The target was a lipocalin/cytosolic fatty-acid binding domain-containing protein from Cucujiformia, or possibly one domain of it: MVLIEGKYAHQKSENLDEYFKANGVPYIPRKMMCSTNPTVEISKSGDKWTITTTTMFRTVAYTFKLGEGYEEHMPGTVLKSTTTLEGDKLITVCVAPNGSETVRTYSFSDEGMILTYKHKESQQEAIRHFKRL

The starting design was a 72-residue minibinder: GLSEEEYNSPAQQRARAEFLKFQKVLKEKGVEFDPFSEKPWKISKENPEMDDKYESGEVSAEEFLEFMKKNQ

Folding the sequences together gives this model.
């Protein structure tokens, strides 16, 4: 059984710029997001999970129960998100008010965590690789 | 831990450099501008041609910022 809770530090990324562009992120915030080296902390208290993402610019945390919807806030919009656990993976599906869907998949191993992003409409994907701290 | 160069691909290093150039222009003009705020984000989404021109280098950071100010 792979340990999920812990802190993970960014190592490298692939295709982030193309993914964010397809997802409608404007140029400057897109470059900001591509330039970050986030730390992700995953913790659990009872049946509640918290995923905290920290960069040099901001810290964002979401607390949720598996399978239950929660809100993720972006500039000018609120996404409806649901996270499930499937084997050694946490899978977050985000739906925008216009029905646009993105998926984040957190895949855990002894080496760390791989975060995969997919924008359903465009089929663009991106990856961030994290080492476990 | 790994160094910044080991963490970041050339594409990511370029992205950071471009963002830092923009921040430098903001500092020089004494302007507070959060690209993650609702209004700048909305202006960029509503004006994709100007956003694209800035990305391509046809428009400078200073020209882009002036455009953003006129459209607030």
């Amino acid at each position: 059984m792979v340990l999920i809770e812990g802190k993970y530090a960014h190592q490298k990324s692939e295709n982030l710029d193309e993914y964010f562009k397809a997802n409608g992120v404007p140029y400057i915030p897109r470059k900001m997001m591509c330039s970050t080296n986030p730390t992700v902390e995953i913790s659990k208290s009872g049946d509640k999970w918290t995923i905290t993402t920290t960069t040099m610019f901001r810290t964002v945390a979401y607390t949720f129960k598996l399978g239950e919807g929660y809100e993720e806030h972006m500039p000018g919009t609120v996404l409806k998100s649901t996270t499930t656990l499937e084997g050694d993976k946490l899978i977050t599906v985000c739906v925008a008010p216009n029905g646009s869907e993105t998926v984040r998949t957190y895949s855990f191993s002894d080496e760390g965590m791989i975060l995969t992003y997919k924008h359903k409409e465009s089929q663009q994907e991106a990856i961030r690789h994290f080492k476990r701290l | 831990g790994l160094s910044e160069e080991e963490y970041n691909s050339p594409a990511q290093q370029r992205a950071r450099a471009e963002f830092l150039k923009f921040q430098k222009v903001l500092k020089e003009k004494g302007v507070e501008f959060d690209p993650f705020s609702e209004k700048p984000w909305k202006i960029s989404k509503e004006n994709p041609e100007m956003d694209d021109k800035y990305e391509s280098g046809e428009v400078s950071a200073e020209e882009f910022l002036e455009f953003m100010k006129k459209n607030q």

The site centred on target residues Val25 to Asn37, a helix and its flanking loops. Pro26, Tyr27, Ile28, Pro29, Met32 and Met33 offered a largely nonpolar surface, extended by Phe57 and Pro75, while Lys21, Arg30 and Lys31 supplied positive charge. The binder met this surface mainly through helices 2, 3 and 4 and the loop after helix 2.

All structures and outcomes here came from prediction, and real binding may differ. Each round was compared with the best design up to that point, called the reference.

## Round 1: Phe36Met

Binder loop residue Phe36, which lay against target Pro29, Met32, Met33, Arg58 and Pro75, became methionine. The modelled interaction got stronger, and this design became the reference. Met36 touched the same residues, so the contacts did not explain the gain, though a flexible side chain may have fitted more comfortably than a rigid ring.

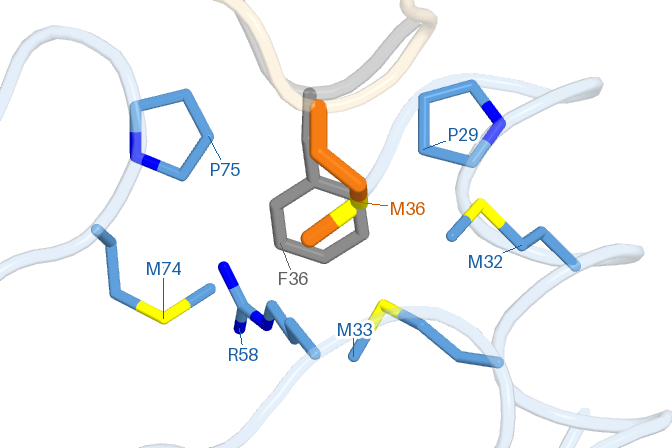
Phe36Met is shown with the old side chain in gray, the new one in orange, and target residues including Pro29, Met32, Met33 and Pro75 in blue. Each close-up shows one of several predicted models, with close polar atoms joined by dashes; the discussion ignores those that don't recur across predictions.

## Round 2: Ser44Ala

Alanine replaced Ser44, which rested against target Pro26 from binder helix 3. The variant came out ahead in the prediction and was carried forward. Ala44 kept that contact. Alanine favors helices and has no hydroxyl to satisfy, which probably suited a position facing a nonpolar proline ring.

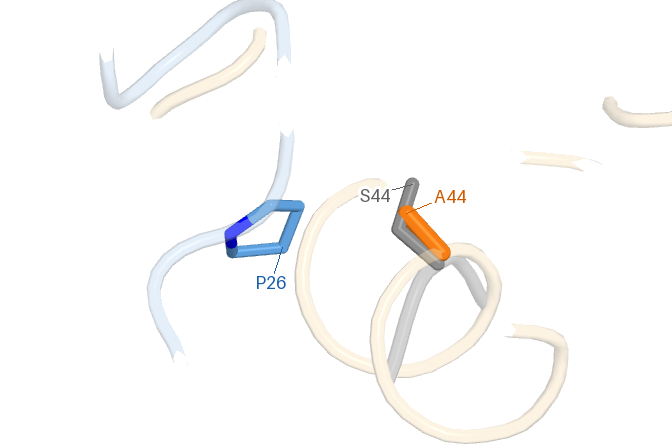
Ser44Ala is shown beside target Pro26.

## Round 3: Glu18Leu

In the reference, Glu18 of binder helix 2 lay along target Tyr27 and Lys31, making a hydrogen bond to the first and a salt bridge to the second. With leucine there, the design underperformed in silico and was dropped. Leu18 found no lasting contact, and the binder shifted on the target. Leucine can form neither polar interaction, which likely removed an anchor.

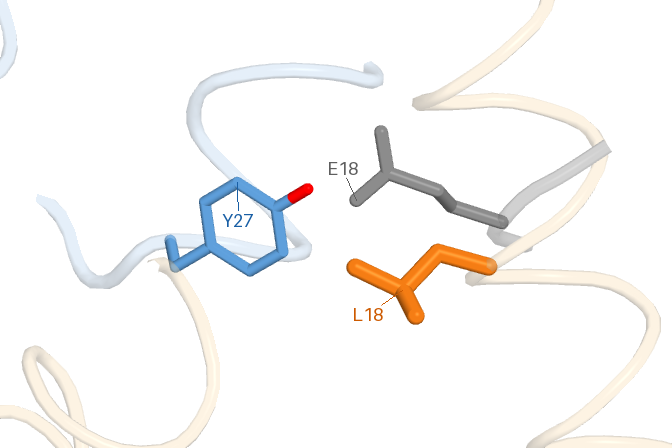
Glu18Leu appears near target Tyr27, with the old binder superimposed on the new pose.

## Round 4: Tyr54Val

Tyr54 in binder helix 4, which contacted target Tyr27 and Ile28, was changed to valine. The modelled interaction got weaker, so tyrosine stayed. Val54 reached only Tyr27, suggesting that a short, branched side chain could not cover the surface spanned by the ring.

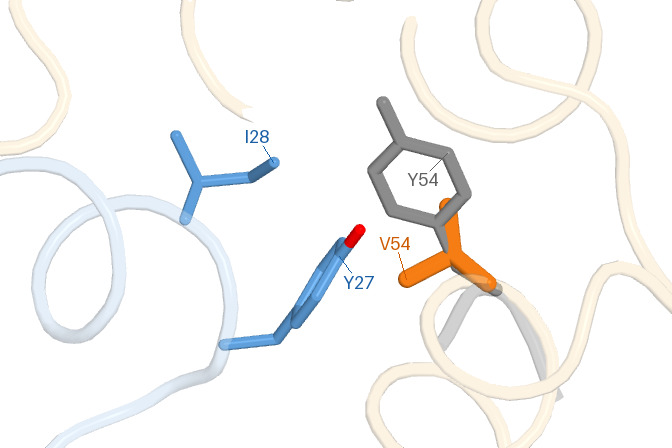
Tyr54Val is shown with target Tyr27 and Ile28.

## Round 5: Tyr7Lys

Lysine replaced Tyr7 in binder helix 1, which had no stable target contact in the reference. The prediction was essentially unchanged, and the reference stood. Lys7 only grazed target Gln11 and Lys12, so the position was probably too peripheral to matter much.

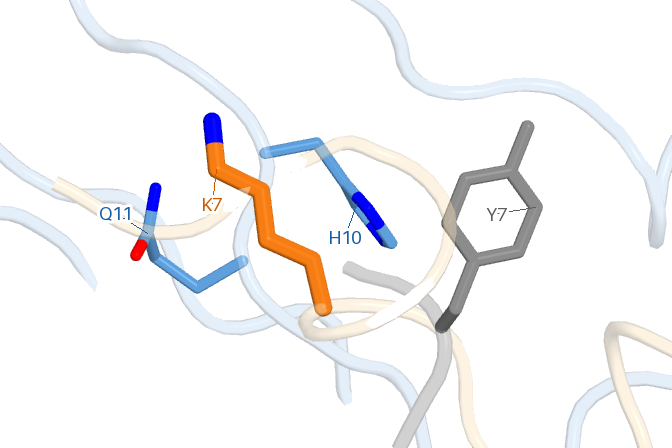
Tyr7Lys is shown near target His10 and Gln11.

## Round 6: Glu6Gln, Phe19Leu, Phe22Asn and Tyr54Phe

Four substitutions came together. In binder helix 2, Phe19 had touched target Ile28, Lys31, Met32 and Phe57, and Phe22 had touched Ile28. Binder Tyr54 had met target Tyr27 and Ile28, while Glu6 in helix 1 had no regular partner.

The variant came out far behind in the prediction and was discarded. Leu19 retained only target Lys31, Asn22 lost Ile28, and the binder moved. Phe54 preserved its contacts, and Gln6 remained unengaged. Losing the aromatic rings of helix 2 was the likeliest cause, although no substitution was isolated.

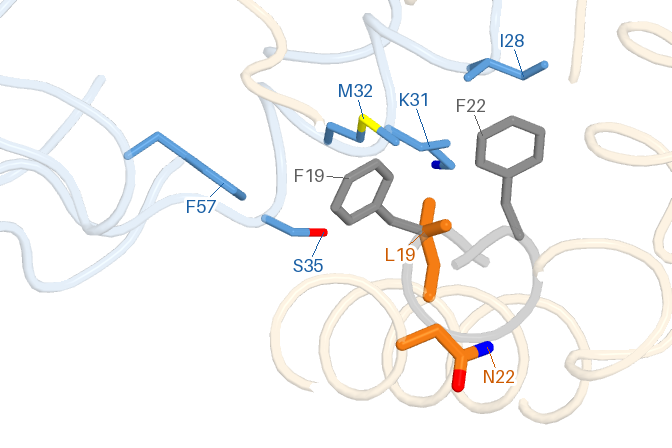
Phe19Leu and Phe22Asn are shown with target Ile28, Lys31, Met32, Ser35 and Phe57.

## Round 7: Pro40Tyr

Pro40 in binder helix 3, which made no persistent target contact, became tyrosine. The two designs performed about equally in silico, so proline remained. Tyr40 reached target Pro26 and Pro29, but binder Met36 lost Pro29 while gaining Pro75. Packing may have been redistributed more than improved.

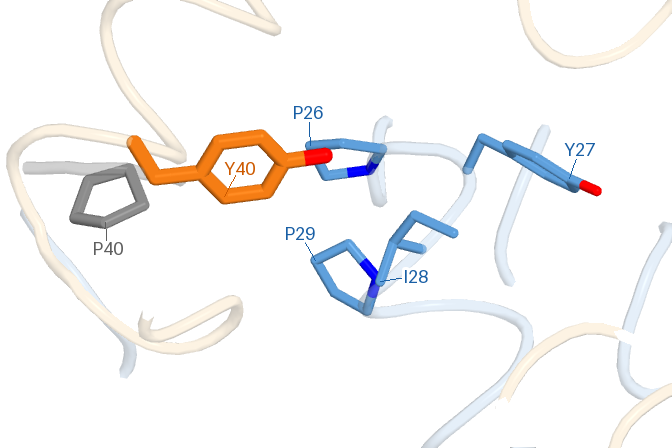
Pro40Tyr is shown beside target Pro26, Tyr27, Ile28 and Pro29.

## Round 8: Glu6Asp, Glu38Asp and Pro40Tyr

Pro40Tyr returned alongside the shortening of two binder glutamates. Glu38 in helix 3 had touched target Gly76, whereas Glu6 and Pro40 had no consistent partners. The combination outperformed the reference in silico, and all three substitutions were kept.

Asp38 contacted target Pro75 and Gly76 and hydrogen-bonded to the Gly76 backbone. Tyr40 lay against target Pro29, and Asp6 brushed Gln11. Since Pro40Tyr alone had been neutral, the new hydrogen bond was a plausible source of the gain, though the substitutions may have acted jointly.

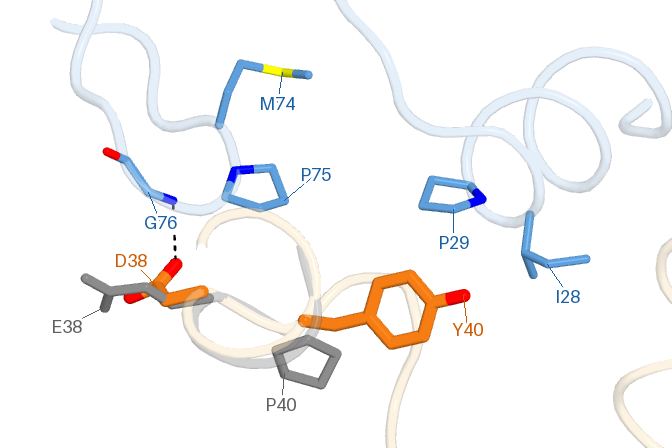
Glu38Asp and Pro40Tyr are shown with target Ile28, Pro29, Met74, Pro75 and Gly76.

## Round 9: Asp51Ile

Isoleucine replaced Asp51 of binder helix 4, which sat against target Pro26 and hydrogen-bonded to the Tyr27 backbone. The modelled interaction got much weaker, and aspartate was retained. Ile51 hardly reached Tyr27. Backbone NH groups at the start of a helix need hydrogen-bond partners, so the aspartate probably capped the target helix, which a hydrocarbon cannot do.

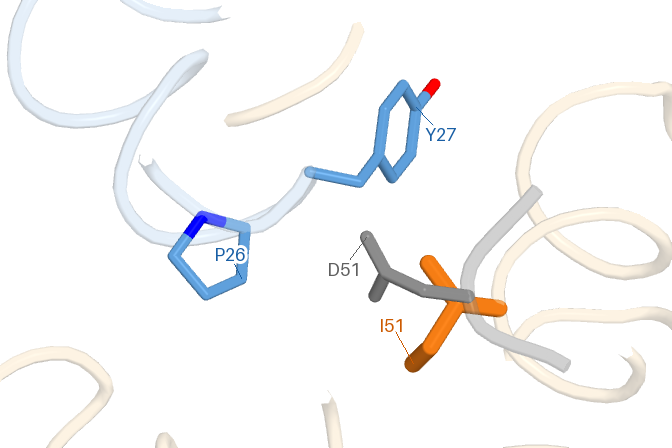
Asp51Ile is shown with target Pro26 and Tyr27.

## Round 10: Asn8Tyr

Asn8 in binder helix 1, in faint contact with target Asn37, became tyrosine. The variant finished roughly level in the prediction and was not adopted. Tyr8 merely skimmed target Ser35, Asn37 and Met56, apparently burying too little of its ring to help.

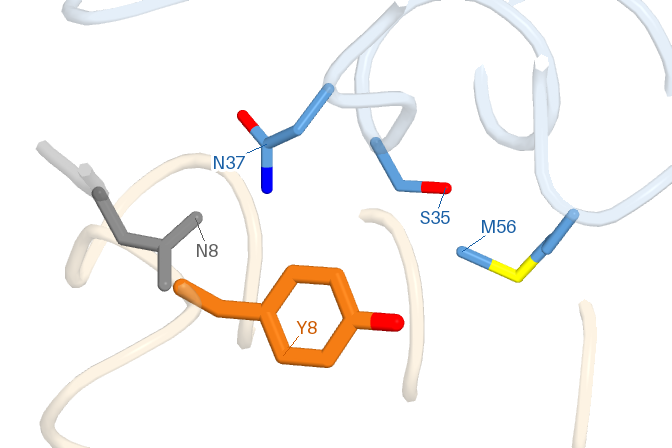
Asn8Tyr is shown near target Ser35, Asn37 and Met56.

## Round 11: Glu18Asp

Binder Glu18, hydrogen-bonded to target Tyr27 and salt-bridged to Lys31, was shortened to aspartate. This design came out behind in the prediction, leaving the reference in place. Asp18 still touched Lys31 but lost the salt bridge and all contact with Tyr27. The charge was unchanged, so glutamate's reach appeared to matter.

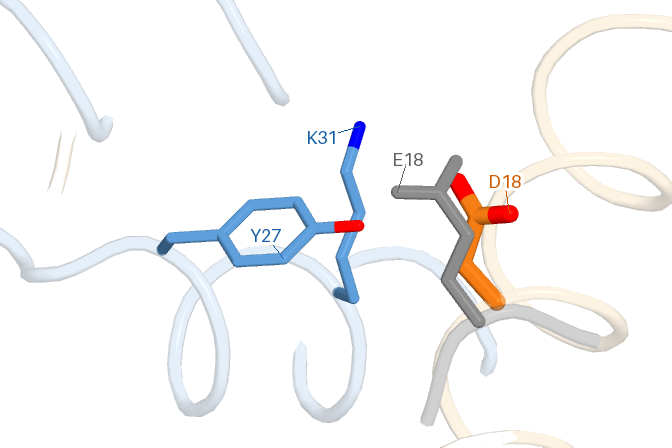
Glu18Asp is shown with target Tyr27 and Lys31.

## Round 12: Gln12Tyr, Phe22Val and Ser37Ala

Before these substitutions, Gln12 in binder helix 2 touched target Ser35 and hydrogen-bonded to Asn37 and the Thr36 backbone. Binder Phe22 met target Ile28, and loop residue Ser37 grazed Pro75. The variant underperformed badly in silico and was set aside.

Tyr12 lay against target Ser35 and Met56 without the hydrogen bonds, while Val22 and Ala37 kept their predecessors' partners. The lost bonds were a likely cause, though the smaller side chain at position 22 may have contributed.

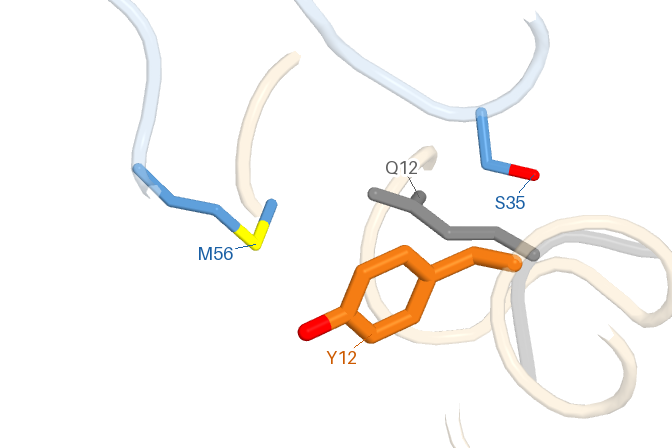
Gln12Tyr appears with target Ser35 and Met56, with the old binder overlaid on the new pose.

## Round 13: Asp51Asn

Binder Asp51, the partner of target Pro26 and the Tyr27 backbone, was exchanged for asparagine. The design fell far behind in the prediction, so aspartate stayed. Asn51 kept the hydrogen bond but lost Pro26, and binder Lys45 lost Pro26 too. Together with Asp51Ile, this suggested that a neutral hydrogen bond was insufficient. Negative charge probably mattered at the partially positive start of the target helix, perhaps along with the fit against Pro26.

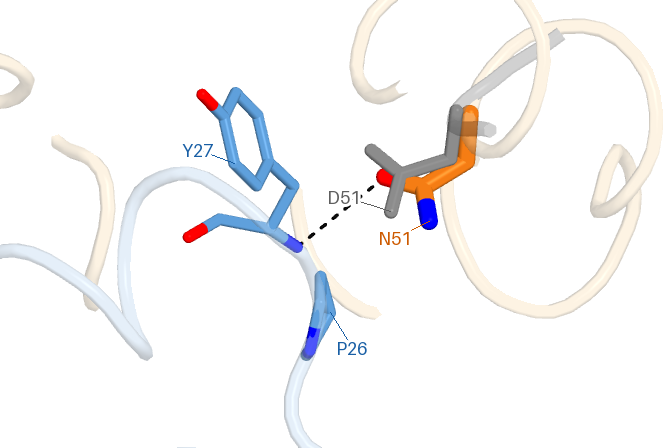
Asp51Asn is shown beside target Pro26 and Tyr27.

## Round 14: Ala15Gly, Glu18Phe and Glu55Asn

These substitutions spanned binder helices 2 and 4. Ala15 had touched target Lys31 and Cys34, Glu18 had engaged Tyr27 and Lys31, and Glu55 had contacted Tyr27 while forming salt bridges with Lys21 and Arg30. The modelled interaction got far weaker, and none was kept.

Gly15 only brushed target Ser35, Phe18 settled against Ile28, Lys31 and Met32, and Asn55 retained just Tyr27. The binder shifted, and its Gln12 lost its hydrogen bonds. The new nonpolar contacts apparently could not offset the polar losses, and glycine may have loosened the helix, but the individual effects were not separable.

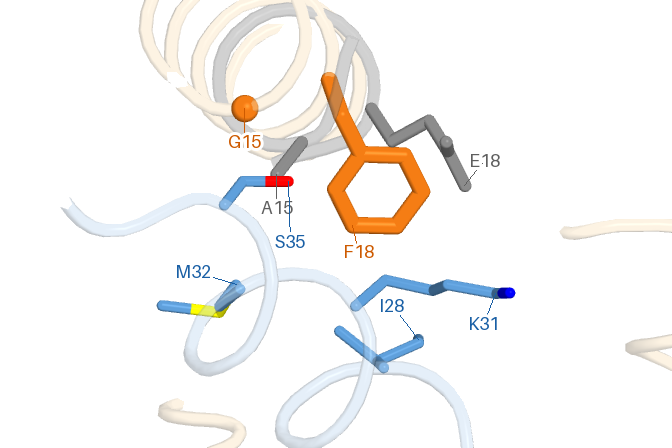
Glu18Phe and Ala15Gly appear with target Ile28, Lys31, Met32 and Ser35, with the old binder superimposed on the new pose.

## Round 15: Gln12Asn

Asparagine replaced binder Gln12, which touched target Ser35 and hydrogen-bonded to Asn37 and the Thr36 backbone. In silico the variant underperformed, and glutamine was retained. Asn12 made only glancing contact with target Ser13 and Cys34. The same amide on a shorter side chain presumably could not reach its former partners.

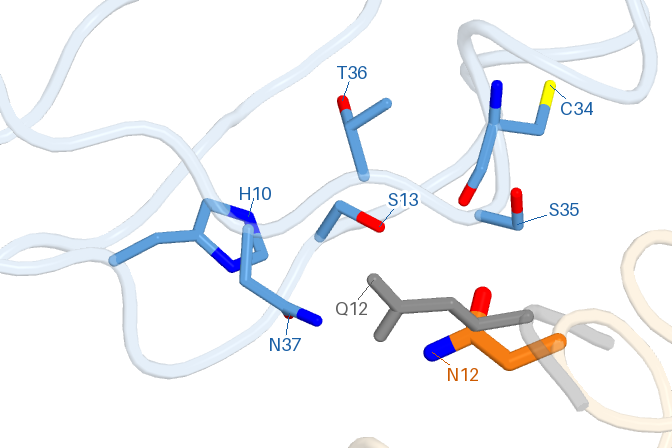
Gln12Asn is shown with target His10, Ser13 and Cys34 through Asn37.

## Round 16: Tyr7Lys, Phe33Leu, Val59Ile and Leu65Ile

Of the binder residues changed here, Tyr7 had lightly touched target His10, Gln11 and Asn37. Phe33 and Val59 in loops and Leu65 in helix 5 had no sustained target contact. The variant came out ahead in the prediction and became the reference.

Lys7 grazed target Asn37, and the other three still made no steady contact. Elsewhere, binder Pro35 gained target Met32, Gln12 lost Ser35, and Glu18 lost its salt bridge to Lys31. These contacts did not clearly explain the gain. Tyr7Lys had been neutral on an earlier reference, so adjustments within the binder's own fold were one possibility.

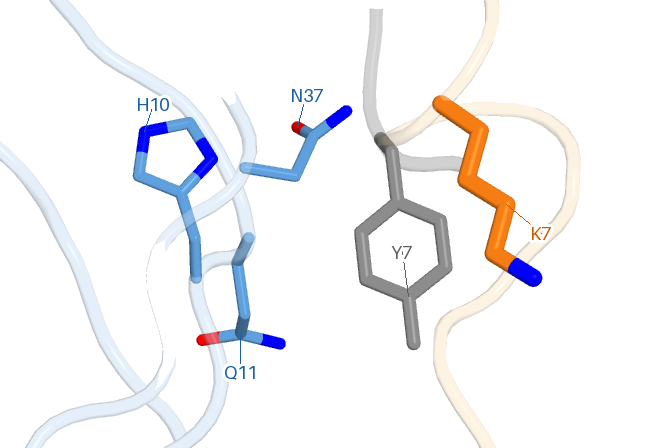
Tyr7Lys is shown near target His10, Gln11 and Asn37.

## What the predictions favored

The round 16 design was the best overall, far ahead of the start in silico and with a confidently predicted interface. It carried Glu6Asp, Tyr7Lys, Phe33Leu, Phe36Met, Glu38Asp, Pro40Tyr, Ser44Ala, Val59Ile and Leu65Ile.

Its sequence was: GLSEEDKNSPAQQRARAEFLKFQKVLKEKGVELDPMSDKYWKIAKENPEMDDKYESGEISAEEFIEFMKKNQ

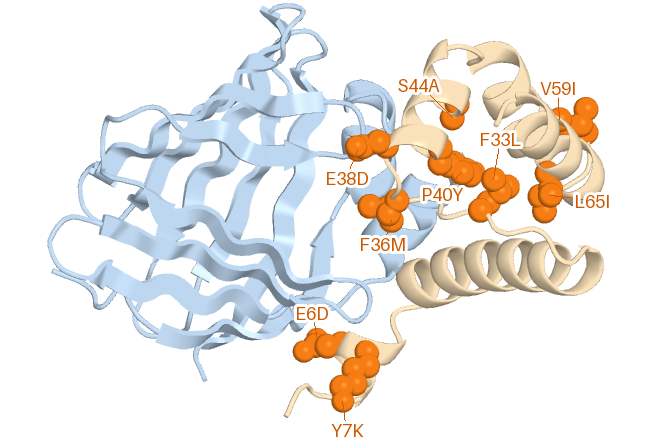
The final complex is shown with the target in pale blue, the binder in pale orange, and side chains that differ from the start as orange spheres.

The predictions favored a nonpolar binder surface over target Pro26 to Met33. Single substitutions supported flexible methionine at binder position 36, alanine at 44, and a large ring over valine at 54. Evidence for aromatic residues at 19 and 22 came only from combined substitutions. Binder Pro35 and Trp41 also covered this surface but were never varied.

Around that core, the predictions favored polar side chains of particular length and charge: binder Asp51 at the start of the target helix, Glu18 reaching target Tyr27, and Gln12 reaching target Thr36 and Asn37. Binder Asp38 near target Gly76, and Glu55 near target Lys21 and Arg30, fitted this pattern, although neither was tested alone.

The changes to avoid, as modelled, were shortening binder residue 12 or 18, neutralizing 51, and trading these polar anchors for hydrophobic bulk. Even conservative substitutions were costly there, whereas single changes at the peripheral positions 7 and 8 made little predicted difference.